Mutations in a nanobody against a Nevskia DUF4845 domain-containing protein

A glutamate on a strand of the target, a DUF4845 domain-containing protein from Nevskia, met both CDR1 and CDR2 of the starting nanobody. All structures and outcomes described here were computed predictions, not laboratory measurements.

Target: MNLRKAQLGLTLWSGLYLFGSLGFFALCAIKIGPLYLNEFQINRAVRDVAAQSSVVGSEVDVTAVRSSLQRRWDIDYLRQLEPRDIKVIRTTGGLFLSYDYDAEVSLFANIIVVARFKADIPLRAVPGG

Starting nanobody: QVQLVESGGGLVRTGGSLRLSCAASGSTLGFSRWKWYRQAPGLQREWIATIYVTGRISYASSVEGRFTGSRENEETVYLYLNNLEPEDTAVYYCEVYDYTTGTYYWGQGTQVTVSS

The two are predicted to dock like this:
């Protein structure tokens, strides 16, 4: 039993399978894609703020960082994560802006898709002295 | 029609504890993440915690370690307030996102007052 380019019968069954598969992936893209686009924008915004913020020794002005994040959120209309959910954490490798959130969307019926996005973005260190 | 009712607020001395609850009435089918906010007189509303549909909880830095959230079921969430300070005096609100309608629902708020 081999696949071959058949006129109507076999092409019809292959077409139904392909169309159904493409339809499902299109639905997923329309529903899930915006979550990834929003995460991409969030990641960029956090990286831009991290690049503009200075760490002197082990110190950072958290109020200034939060103000910059809020302005960025207001401009780009970012969703799923609030600027206040972003933490400044200290590690042995330095200070990081850290977020860890669950993005949610209804796929269909009572099915919800959850995508967890997590990142630790290093703050730019300013050499002591 | 969905309504949220916060309760459990009151007057407490510094260092005291309270348990706030938020209960939903109506259909909860599409409920996903829950959030707690507070608003002190004359100040902007401040985010406190998010309780995700997965059960994971994220806290604001100002309350981390002192406040603990939990979700009992699809209709009810709690916020445990510990080691309260006068700066925690505010009206506490809950919010829930309904992914089936794309709508946010808010409660009326409950007053928490911390006396020195």

Numbering is sequential along each chain, not by an antibody scheme. The glutamate, target E104, lay among charged residues (E82, R84, D85, K87, D100 and D102) and near hydrophobic I112. All mutations were in the binder, and each mutant was built from and compared with the working design, the best up to that point.

Mutant 1. With S32K/R33Y/K35Y/Y99V, binding dropped sharply, per model. Binder S32 had hydrogen-bonded to target E104, R33 and K35 had formed salt bridges with target E104 and E82, and Y99 had rested against target S106 and I112. The mutant could not be placed reliably. Removing both salt bridges may have contributed.

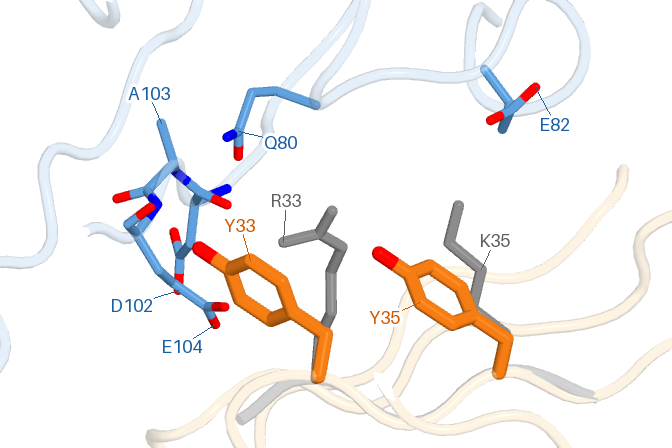
R33Y/K35Y overlaid on the earlier pose near target E82 and E104, with old side chains gray, new ones orange and target residues blue. In every panel, a dashed line is a polar contact in that particular model; a bond that most other predictions lack is treated as absent in the text.

Mutant 2. Introducing Y99H in CDR3 gave a predicted improvement in binding. The histidine kept contact with target I112 and hydrogen-bonded to target E104, suggesting that its compact, polar ring suited this boundary between acidic and hydrophobic surface. Binder F31 gained contact with target N110, I111 and I112, while R33 lost its salt bridge. This became the working design.

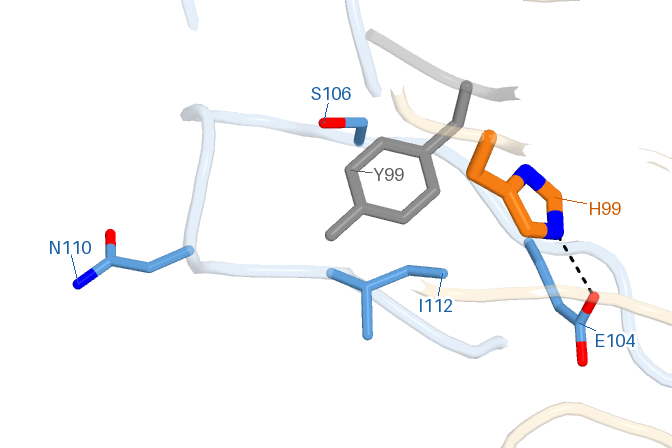
Y99H beside target E104, S106, N110 and I112.

Mutant 3. The modelled grip of S32G/V53L/S58T/Y104E tightened. In CDR2, T58 hydrogen-bonded to target D85, whereas serine had only grazed target D100. L53 kept contact with target I112 but lost valine's backbone hydrogen bond to target E104, and binder R33 gained such a bond. Binder positions 32 and 104 made little contact, and F31 lost its recent gains. No mutation could be credited alone, and all four were carried forward.

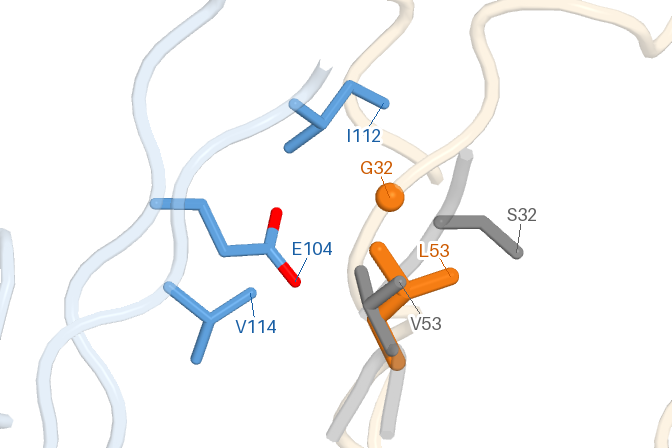
V53L and S32G near target E104, I112 and V114.

Mutant 4. Once F31L/W34R/I57V/G102E was introduced, the predicted interaction strengthened. Binder position 31 only brushed target I112 before and after, and the other three had no stable contact. Binder L53 gained packing against target E104 while L29 lost it against target N110, which hardly explained the improvement. This became the working design.

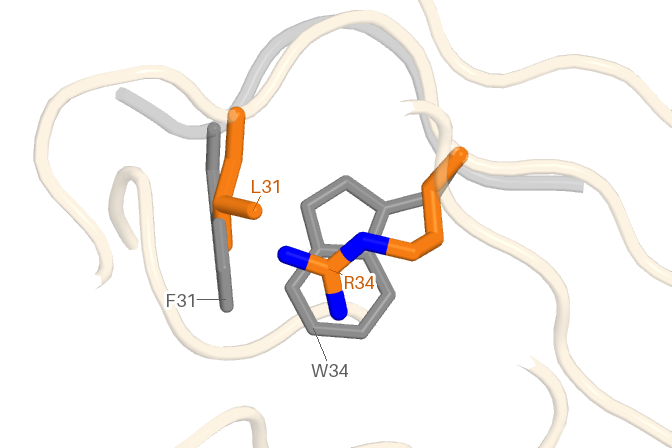
F31L and W34R, with no target residue near enough to be drawn.

Mutant 5. With R34W/L53V/T58N/H99L, binding dropped, per model. L99 kept histidine's packing but could not hydrogen-bond to target E104, and N58 traded the bond to target D85 for one to the backbone of target D100. V53 regained its backbone bond to target E104, and position 34 stayed out of contact. The lost side-chain bonds may have outweighed the gains.

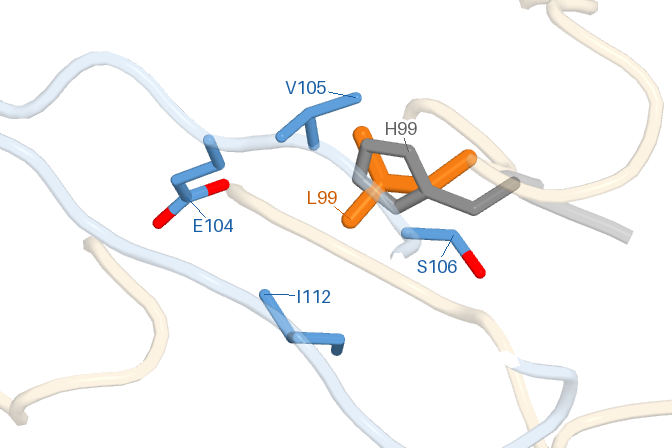
H99L against target E104, V105, S106 and I112.

Mutant 6. Introducing L29N/Y52M/L53V/T100L gave a steep decline in predicted binding. M52 still lay against target Y101 and D102, but V53 lost most of leucine's contact, and N29 and L100 only skimmed the target. Binder W47 and R56 also lost contacts, although K35 gained a salt bridge to target D85. Poorer seating of CDR2 was a possible cause.

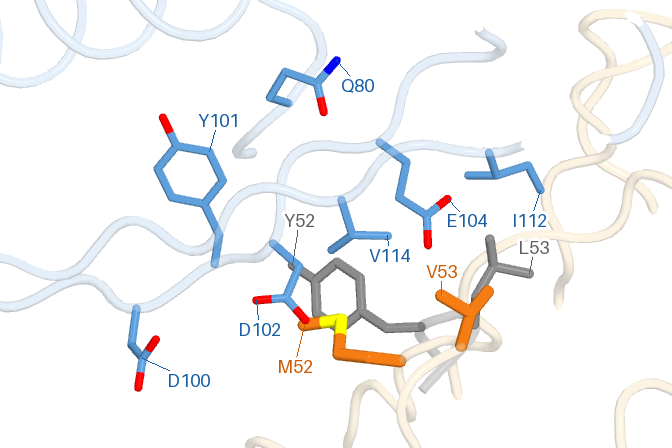
Y52M and L53V near target Y101, D102, E104 and I112.

Mutant 7. The computed grip of Y97V loosened greatly. This CDR3 tyrosine had only brushed target R79; valine made no stable contact, and binder H99 lost its packing against target V105. Such small changes did not account for the loss, though the ring may have supported the loop's shape.

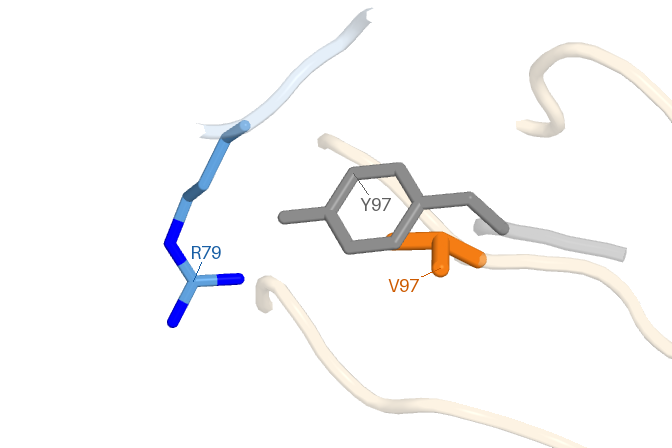
Y97V near target R79.

Mutant 8. Once L29F/R33A/Y52L/R56H was introduced, the predicted interaction weakened severely, and no dependable binding geometry emerged. Binder R56 had formed salt bridges with target D100 and D102, which a shorter, mostly neutral histidine was unlikely to preserve. Also removed were the R33 side chain, which had bonded to the backbone of target R79, and the Y52 ring. L29 had been peripheral.

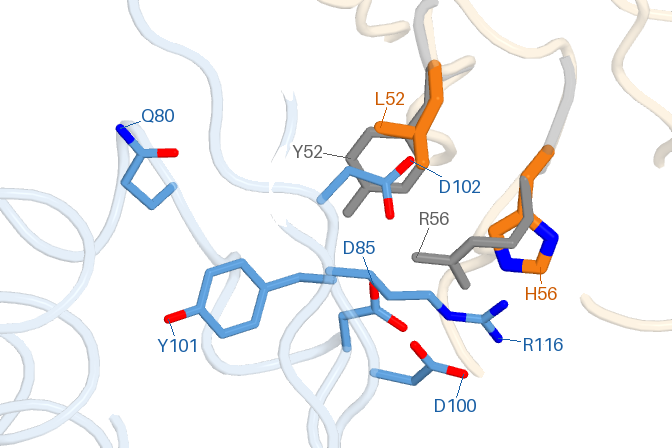
R56H and Y52L overlaid on the earlier pose near target D100, Y101, D102 and R116.

Mutant 9. With K35H/Y52G/L53D/E104D, binding fell steeply, per model, and the binder's position was uncertain. The mutations removed the lysine paired with target E82 and the ring against target Y101. They also put an acid where leucine had met target E104 and I112, plausibly a repulsive change. Binder E104 had made no stable contact.

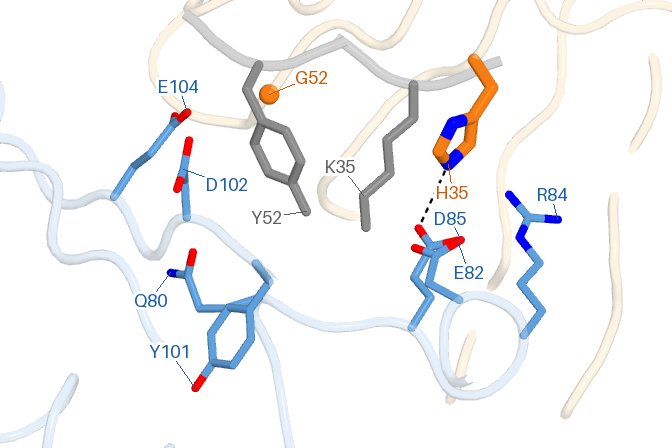
K35H and Y52G near target E82, Y101 and D102.

Mutant 10. Introducing L29A/R33Y/Y52Q/Y97E gave a large predicted decline, with no trustworthy placement. Binder R33 had bridged target R79 and E104, and Y52 had covered target Y101 and D102, while L29 and Y97 had made only glancing contact. Every mutant replacing R33 had fared badly, but none isolated it.

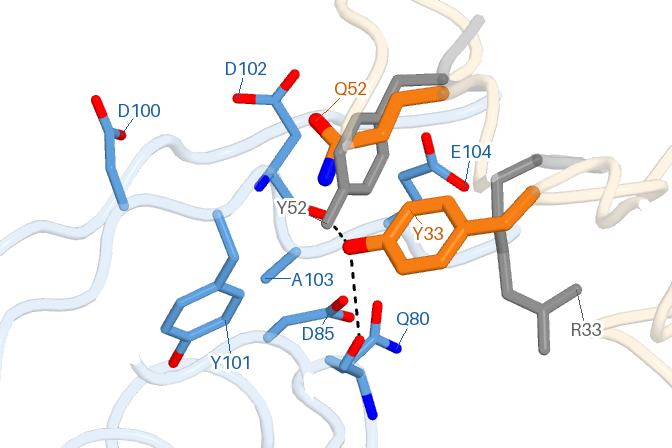
R33Y and Y52Q near target Y101, D102 and E104.

Mutant 11. The modelled grip of E104P neither tightened nor loosened appreciably. Neither glutamate nor proline at this binder CDR3 position touched the target consistently, so the charge appeared dispensable. The working design was retained.

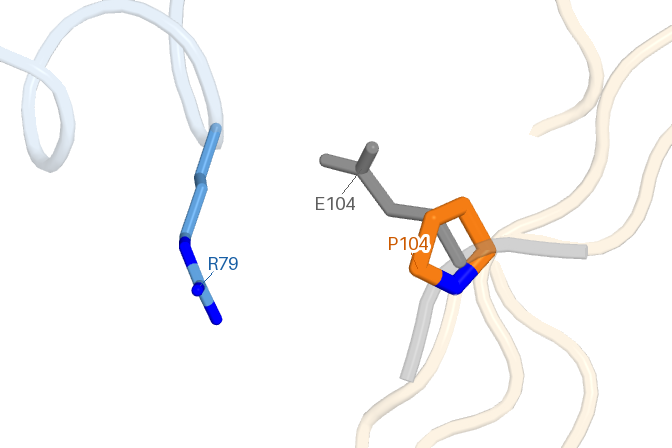
Binder E104P near target R79.

Mutant 12. Once Y52S was introduced, the predicted interaction weakened greatly. Serine hydrogen-bonded to target D102 but no longer reached target Y101. The binder's K35 salt bridge to target E82 and T58 bond to target D85 also disappeared, suggesting that the tyrosine helped seat the wider interface.

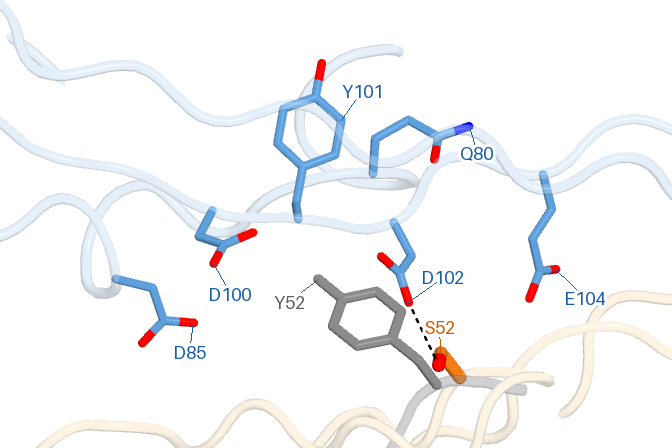
Y52S near target D100, Y101 and D102.

Mutant 13. With Y52G/T54I/R56S/Y59R, binding dropped heavily, per model. G52 made no stable contact, I54 lost threonine's hydrogen bond to target D102, and R59 lost the backbone bond to target K87. S56 offered a hydrogen bond to target D102 in place of arginine's salt bridges. Much of CDR2's fit to the acidic strand thus went at once.

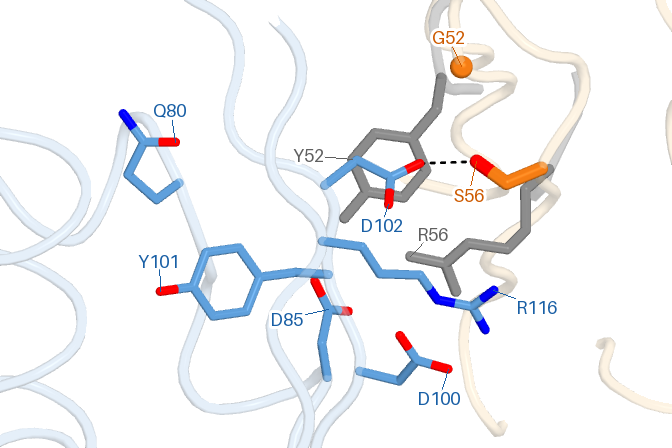
R56S and Y52G near target D100, Y101, D102 and R116.

Mutant 14. Introducing L29I/G30R/L31I/T100R gave no clear shift in predicted binding. In CDR1, R30 added hydrogen bonds to target S106 and the backbone of target A109, where glycine had only grazed target I112. The other positions remained marginal or out of contact. Bonds at this probably exposed rim may have been worth little, and the mutations were not kept.

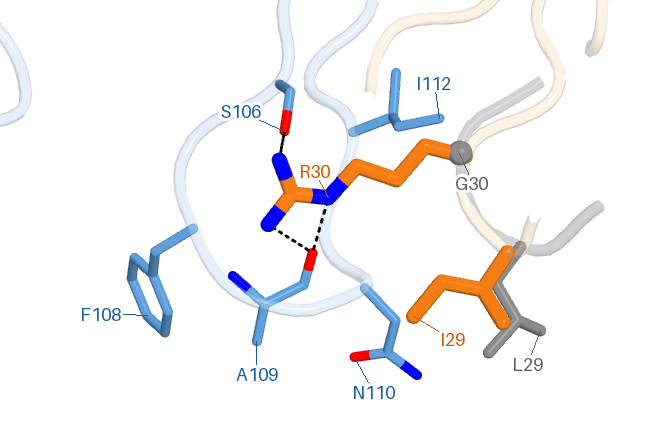
G30R and L29I near target S106, A109, N110 and I112.

Mutant 15. The computed grip of Y52H loosened markedly. Histidine kept contact with target D102 but lost target Y101, and a new hydrogen bond from binder Y97 to target R79 did not compensate. The smaller ring apparently could not fill tyrosine's place.

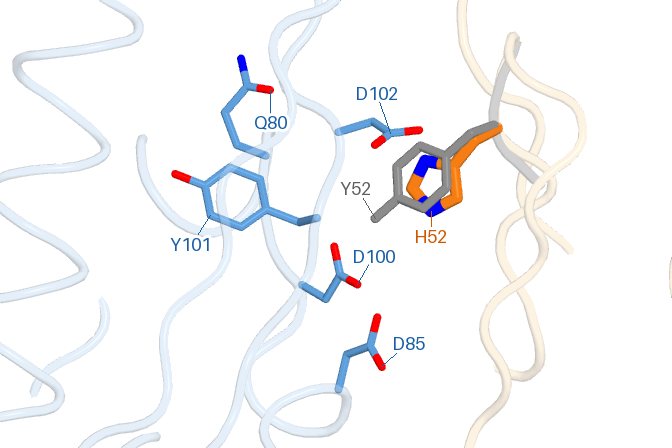
Y52H beside target Y101 and D102.

Mutant 16. Once G30Y/Y52A/T58D/Y59F was introduced, the predicted interaction weakened sharply. Y30 gained packing and hydrogen bonds to the backbone of target A109 and N110. However, A52 scarcely reached target D102, D58 lost the bond to target D85, a like charge, and F59 lost the backbone bond to target K87. The CDR2 losses probably dominated.

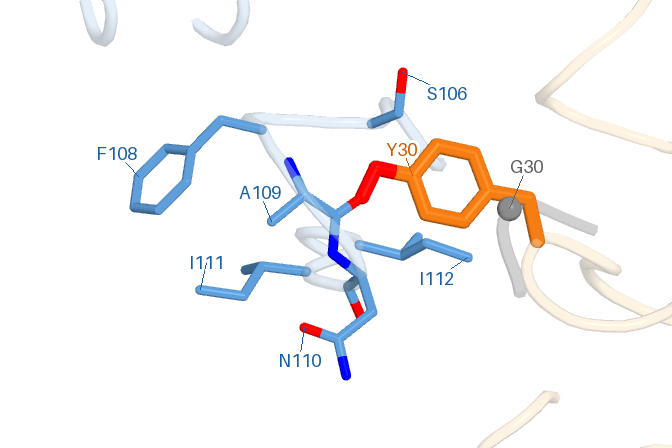
G30Y near target A109, N110 and I112.

The best design overall was mutant 4, which carried F31L/S32G/W34R/V53L/I57V/S58T/Y99H/G102E/Y104E. It was predicted to bind far better than the starting nanobody, with moderate confidence in its interface.

Final nanobody: QVQLVESGGGLVRTGGSLRLSCAASGSTLGLGRRKWYRQAPGLQREWIATIYLTGRVTYASSVEGRFTGSRENEETVYLYLNNLEPEDTAVYYCEVYDHTTETEYWGQGTQVTVSS

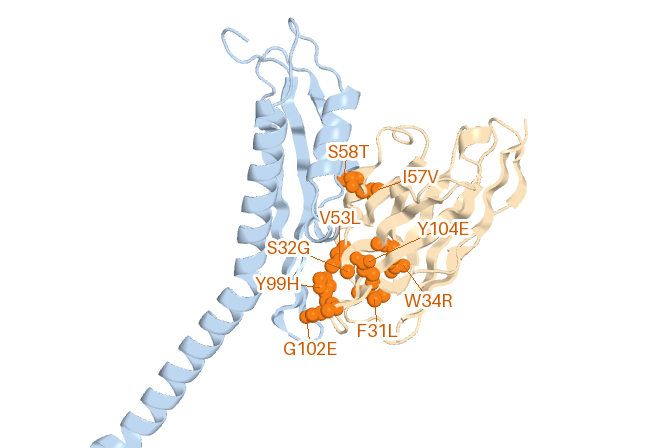
The final complex, with the target pale blue, the binder pale orange and side chains that differ from the start as orange spheres.

The predictions favored tyrosine at binder position 52, against target Y101 and D102, and histidine at 99, hydrogen-bonded to target E104. Single mutations supported both, as well as tyrosine at 97 despite its slight contact. Evidence from combined mutations was less specific but favored basic side chains at 33, 35 and 56 facing target E104, E82 and D100/D102, respectively, threonines at 54 and 58 bonding to target D102 and D85, and leucine at 53 against target I112. Framework W47, E46 and E64, never mutated, engaged the target's E82 to K87 stretch. The predictions argued against replacing Y52, stripping those positive charges or placing acids opposite target acids, and showed no evident return on extra rim contacts from binder position 30.